Editing a minibinder against ApaG

The target is the Co2+/Mg2+ efflux protein ApaG from Saccharibacter.

Target sequence: MKAPPCYTATTHDVVVSVRTFWLEEHSTPEESQYAWLYHVVIDNGSSENLQLLSRSWTTLDANGQREDTQGLGVVGEQPFIAAKGQYQYTSGAELKTPTGFMKGLFHMIAPDSRQHFDITIPTVSLDSPHHGGLIH

Starting binder: MTLQEVVEMMYKLMKKNKAKSEEDVKRLLIENYDEFKDDIDEEEMRILYSALIYILKILLAMYN

The predicted pose of the binder on its target:
Amino acid sequence: MKAPPCYTATTHDVVVSVRTFWLEEHSTPEESQYAWLYHVVIDNGSSENLQLLSRSWTTLDANGQREDTQGLGVVGEQPFIAAKGQYQYTSGAELKTPTGFMKGLFHMIAPDSRQHFDITIPTVSLDSPHHGGLIH
Amino acid sequence: MTLQEVVEMMYKLMKKNKAKSEEDVKRLLIENYDEFKDDIDEEEMRILYSALIYILKILLAMYN
Repeated sequence: MKAPPCYTATTHDVVVSVRTFWLEEHSTPEESQYAWLYHVVIDNGSSENLQLLSRSWTTLDANGQREDTQGLGVVGEQPFIAAKGQYQYTSGAELKTPTGFMKGLFHMIAPDSRQHFDITIPTVSLDSPHHGGLIH
Repeated sequence: MTLQEVVEMMYKLMKKNKAKSEEDVKRLLIENYDEFKDDIDEEEMRILYSALIYILKILLAMYN
């Protein structure tokens, strides 16, 4: 059994892992709509409690179209992630092409020290069975 | 079955059965567990469930 792709990035003691799932049922290739789910695991390996405040992300589709987005929290929350704790969530992404990339940052604060951190979200390849071997 | 295939199968089942609640998702998972039980470990099951709850939100938005 082949393991699904998992992308990781480490910033200090915080590890962000992302897995992607193509959504055939929510995609309309004839209308240039391609959809994925992505599942994020945030492992806080530090000794500090963290709070996720906001996130930014960039998508790049196969036509070179770039979109930059920022938003408060994730999935309607600004979760606290305990020292040595973990937080997981699932969200969705859409592109106008059958393949592309997604990357970003979580902006977090350690409430006890009031320090702010940018935590890297790994670059993720969004792939579908409809791609025609596009080269980036 | 890969985790990707299980997600797609469950999405189709949730649409067909007009799942409206987390309880409906759990029921569908239980009813179909034998088809993927040997292919999905405990971590993947948690990921699967998280994915299906997001799909539920998509479907609920579409019903209105």

All structures and binding outcomes here are predictions from modeled target–binder complexes, not measurements.

Round 1 combines E8L and S50R. The binder's E8, in helix 1, rests against target L23 and E24 and hydrogen-bonds to the E24 backbone, while its S50, in helix 3, hydrogen-bonds to target T90. In this variant, the predicted interaction is greatly weakened, and both edits are dropped. No reliable bound arrangement emerges. Losing the hydrogen bonds or introducing a bulky arginine could be responsible.

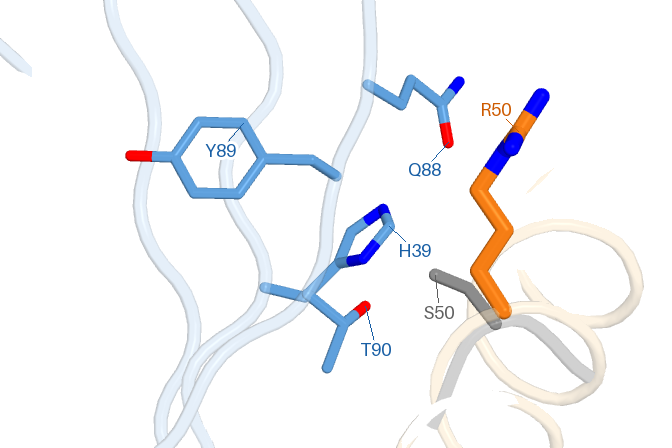
S50R near target H39, Q88, Y89 and T90, with the old side chain gray, the new one orange and target residues blue. Only one of the repeated predictions is pictured each time, with dashes for its possible hydrogen bonds; the discussion ignores those that don't recur across predictions.

Round 2 tries Y54K in helix 3. The tyrosine lies against target L37, T90, S91 and G92 and hydrogen-bonds to the G92 backbone. Against the best design so far, predicted binding is a tie, so Y54 stays. Lysine loses G92 but keeps the other contacts, perhaps because its long hydrocarbon stem partly replaces the ring.

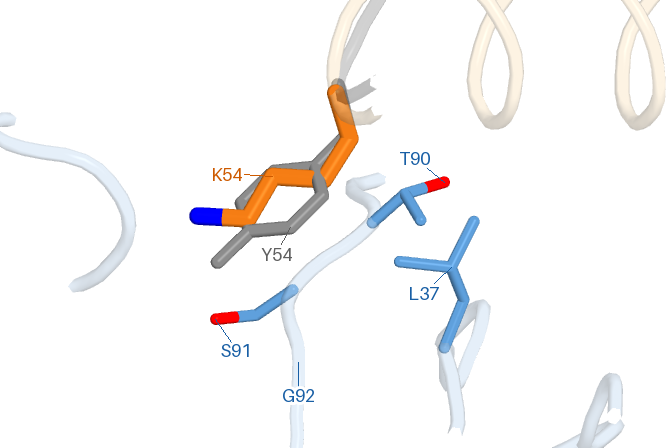
Y54K beside target L37, T90, S91 and G92.

Round 3 tries E8K, reversing the charge next to target L23 and E24. The predicted effect on binding is neutral, and the edit is not kept. Lysine only grazes target E24 and E25, and the salt bridge to E25 passes from binder K15 to K12. The glutamate's contacts therefore seem dispensable.

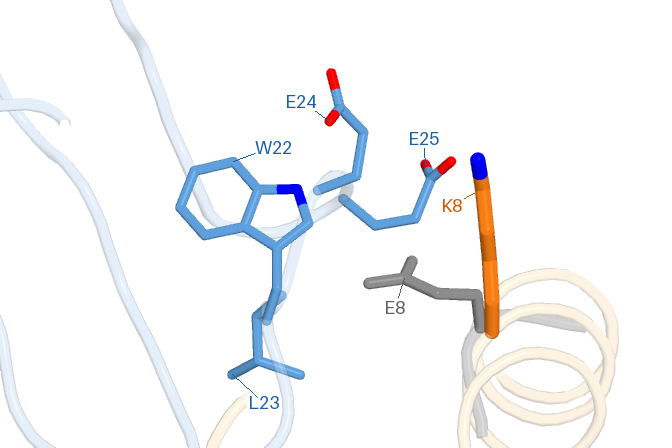
E8K beside target W22, L23, E24 and E25.

Round 4 makes the edit I58L in helix 3, where isoleucine sits against target H26. In this variant, the modeled interaction is strengthened, making it the best design so far. Leucine also touches H26. Its different branching may suit the site or the helix better, although the contacts show no difference.

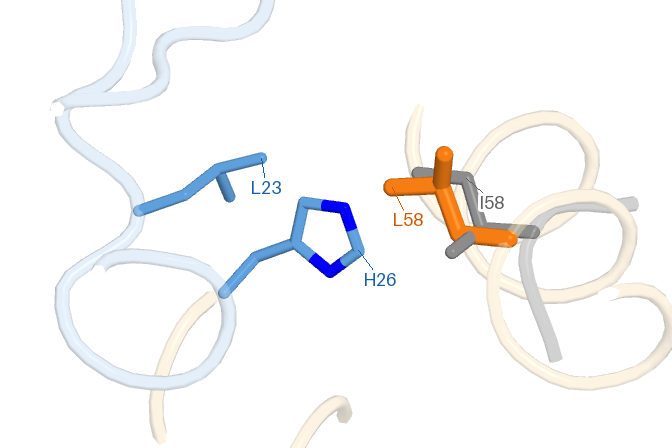
I58L near target L23 and H26.

Round 5 pairs L52S with Y54K. Binder L52, in helix 3, has no lasting target contact, while Y54 covers target L37 and T90 through G92. The comparison gives a large predicted advantage to the best design so far, and neither edit is kept. The variant cannot be placed reliably on the target. Since Y54K alone was neutral earlier, the cause may be L52S or this particular combination of residues.

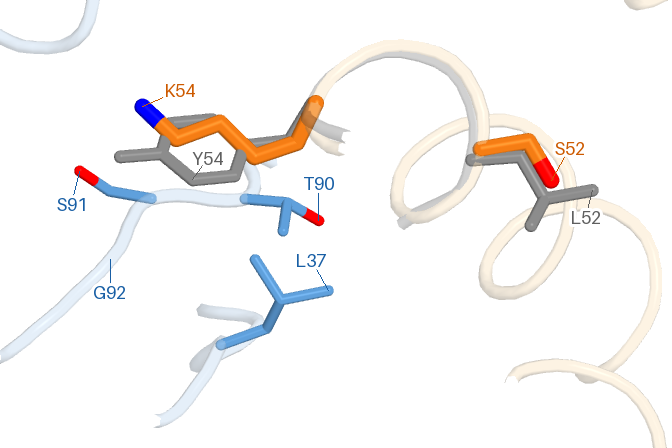
Y54K and L52S, with target L37, T90, S91 and G92.

Round 6 tries D39N in helix 2, where aspartate just brushes target M1. The effect on computed binding is neutral, so D39 remains. Asparagine makes no persistent target contact, suggesting that this peripheral charge matters little.

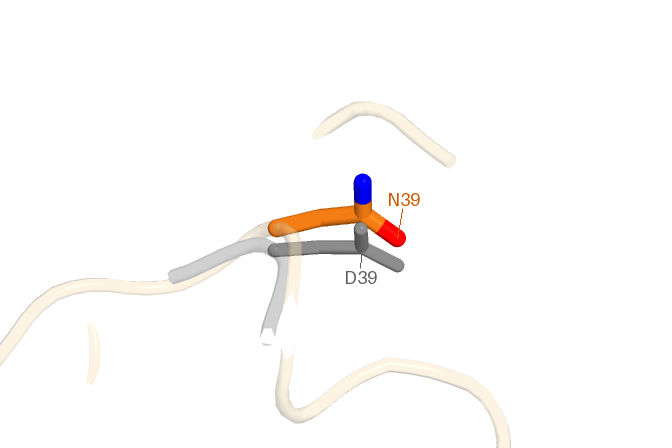
D39N, with no target residue close enough to draw.

Round 7 tries A51M in helix 3, where alanine lightly touches target L37 and T90. In this variant, the predicted interaction is preserved at about the same strength, and A51 stays. Methionine settles against target F21, L37 and T90, but binder V7 loses its contact with F21. The gain and loss may cancel.

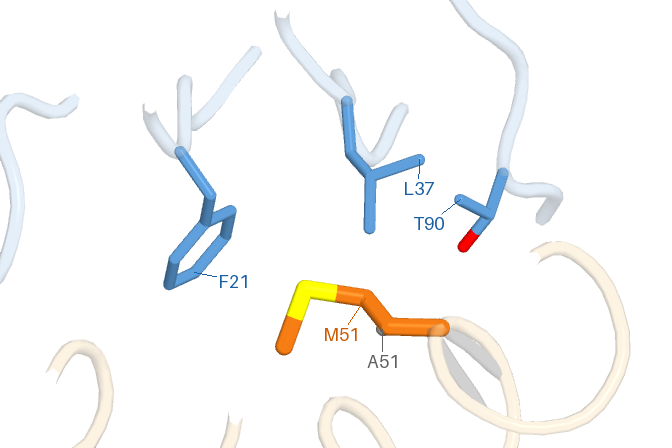
A51M among target F21, L37 and T90.

Round 8 makes the edit L3V in helix 1, where leucine rests on target P4 and F21. The predicted binding advantage goes to the best design so far, which keeps L3. Valine holds F21 but loses P4. Binder V7 also parts from target F21, and binder T2 from target K2. Leucine's reach probably helps seat this end of the helix.

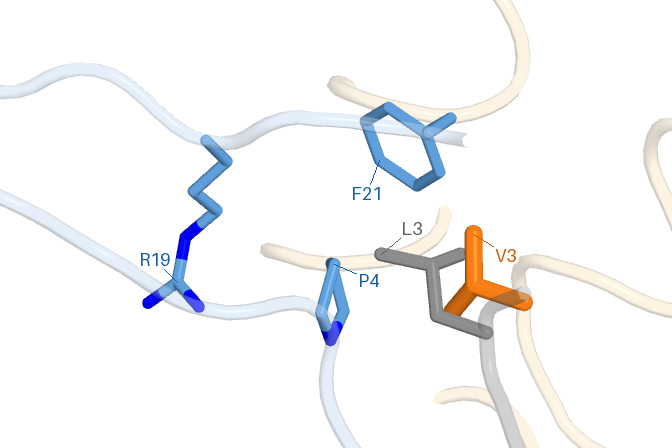
L3V near target P4, R19 and F21.

Round 9 tries Y11T in helix 1. The tyrosine lies along target L23, E25 and H26 and hydrogen-bonds to H26. The effect is a reduction in predicted binding, and the edit is dropped. Threonine touches only E25 and is probably too short to span the patch.

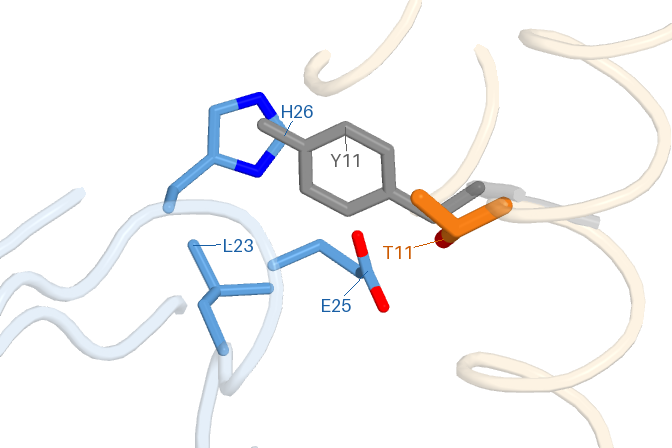
Y11T beside target L23, E25 and H26.

Round 10 tries Y11M, replacing the same tyrosine against target L23, E25 and H26. In this variant, the modeled interaction is weakened, so Y11 stays. Methionine reaches L23 and E25 but not H26. Both replacements lose the packing and hydrogen bond with H26, which suggests that this pairing explains much of tyrosine's value.

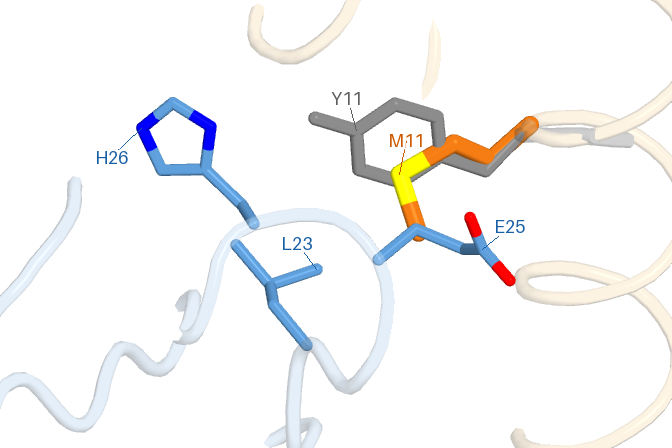
Y11M beside target L23, E25 and H26.

Round 11 tries L52S alone, at a position without a stable target contact. The predicted advantage goes to the variant, which becomes the best design so far. Serine makes no stable target contact either, while binder Y11 loses target L23 and binder K15 loses its salt bridge to target E25. These contacts do not explain the gain. The outcome does indicate that L52S alone cannot account for round 5.

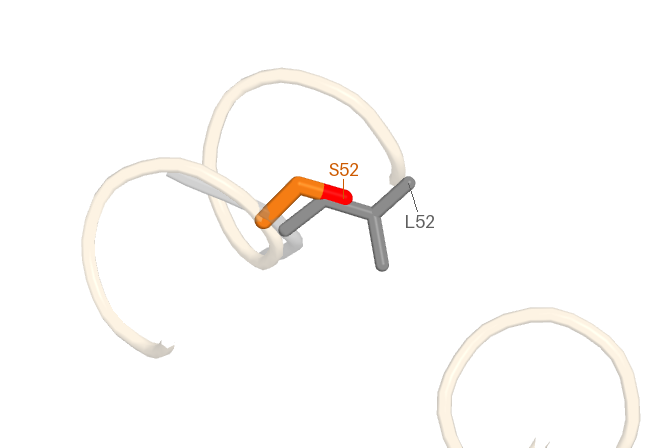
L52S, with no target residue near enough to show.

Round 12 tries E8N. In the best design so far, the glutamate now only skims target W22. The effect on predicted binding is an improvement, and N8 is carried forward. Asparagine lightly touches target W22, L23 and E24, and binder Q4 gains packing against W22. A shorter, neutral polar group may suit this acidic stretch. Removing negative charge is probably not the whole reason, since E8K was neutral in an earlier design.

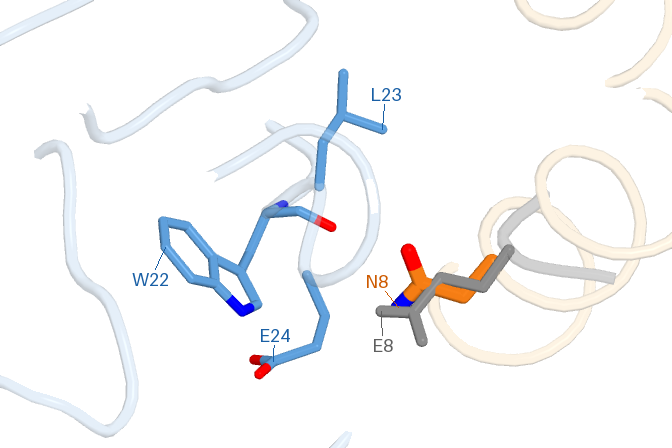
E8N beside target W22, L23 and E24.

Round 13 combines V7E and E43M. Binder V7, in helix 1, sits against target F21, while binder E43, in helix 3, has no sustained target contact. In this variant, the predicted interaction is greatly weakened, and both edits are discarded. The model gives no dependable placement for the binder. Putting a charge against the hydrophobic F21 ring is a plausible cause, but neither edit is tested alone.

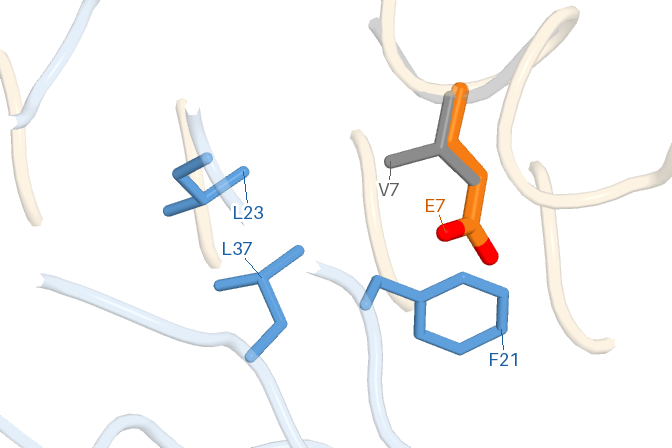
V7E near target F21, L23 and L37, with the variant laid onto the earlier design's pose.

Round 14 combines E43D and L58F. Binder E43 makes no regular target contact, and binder L58 touches target H26. Predicted binding strongly favors the best design so far, so neither edit is kept. Aspartate gains no steady contact, while phenylalanine touches target L23, H26 and L37. Broader contact evidently need not help. The ring may crowd the site, or aspartate may destabilize helix 3, and this round cannot separate the two.

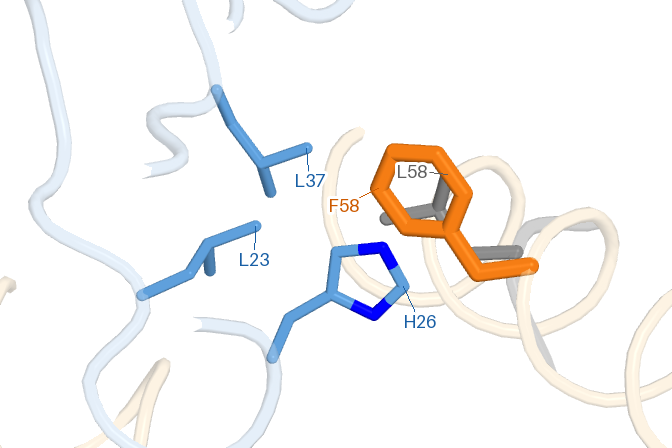
L58F among target L23, H26 and L37.

Round 15 returns to Y54K, with the tyrosine still against target L37, T90, S91 and G92 and hydrogen-bonded to the G92 backbone. The computed effect on binding is an improvement, and K54 is kept. Lysine touches L37, T90 and S91 just as in round 2, so its contacts do not explain the different outcome. This variant differs from the round 5 variant only by E8N, suggesting that these edits depend strongly on one another.

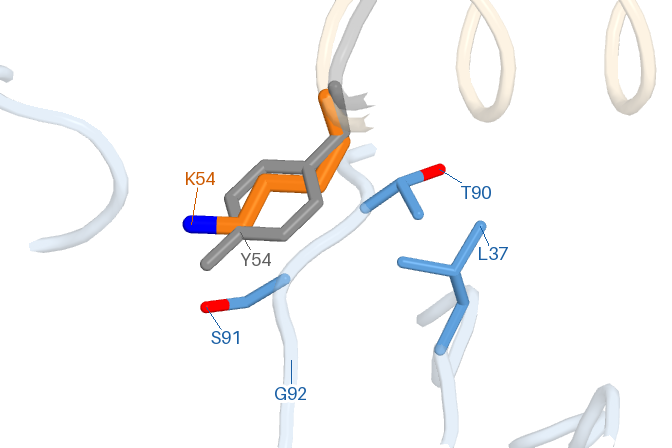
Y54K with target L37, T90, S91 and G92.

Round 16 combines K12H and M62K. Binder K12, in helix 1, rests against target E25, and binder M62, in helix 3, against target H26. In this variant, the predicted interaction is strengthened, and both edits are kept. Histidine retains the E25 contact and adds a hydrogen bond to it, while lysine stays against H26. The new bond may contribute, but the gain belongs to the pair.

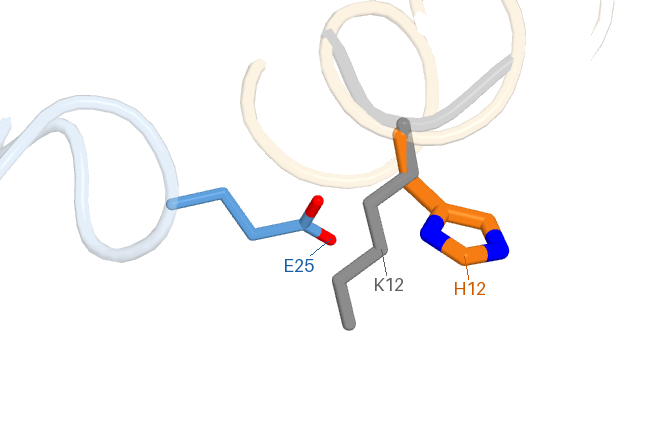
K12H beside target E25.

The round 16 variant is the best overall. It carries E8N, K12H, L52S, Y54K, I58L and M62K, and is predicted to bind far better than the starting design, with a confidently modeled interface.

Final binder: MTLQEVVNMMYHLMKKNKAKSEEDVKRLLIENYDEFKDDIDEEEMRILYSASIKILKLLLAKYN

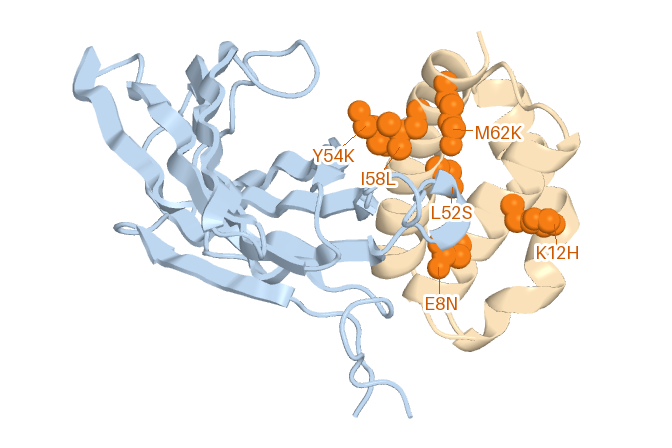
The final complex, with the target pale blue, the binder pale orange and side chains that differ from the start as orange spheres.

The predictions favor a binder that engages ApaG through helices 1 and 3. Its hydrophobic contacts come from L3 on target P4 and F21, V7 on target F21, I47 on target R19, F21 and H39, I55 on target L37, and L58 on target H26. Leucine is preferred over valine at position 3 and over isoleucine at 58, while 47 and 55 are untested.

Polar side chains complete the favored interface. Binder Q4 and N8 hydrogen-bond to the target W22 backbone in the final model, and binder Y11, H12 and S50 hydrogen-bond to target H26, E25 and T90, respectively. Position 11 appears to need tyrosine's reach and hydrogen bond. Binder K62 lies against target H26, and K54 along target L37, T90 and S91, although lysine at 54 helps only in the design already carrying N8, S52 and L58.

The predictions argue against shortening binder L3 or giving up the bond between binder Y11 and target H26. They also suggest caution with a charge at binder position 7 or bulky residues at 50 and 58, though that evidence comes only from paired edits.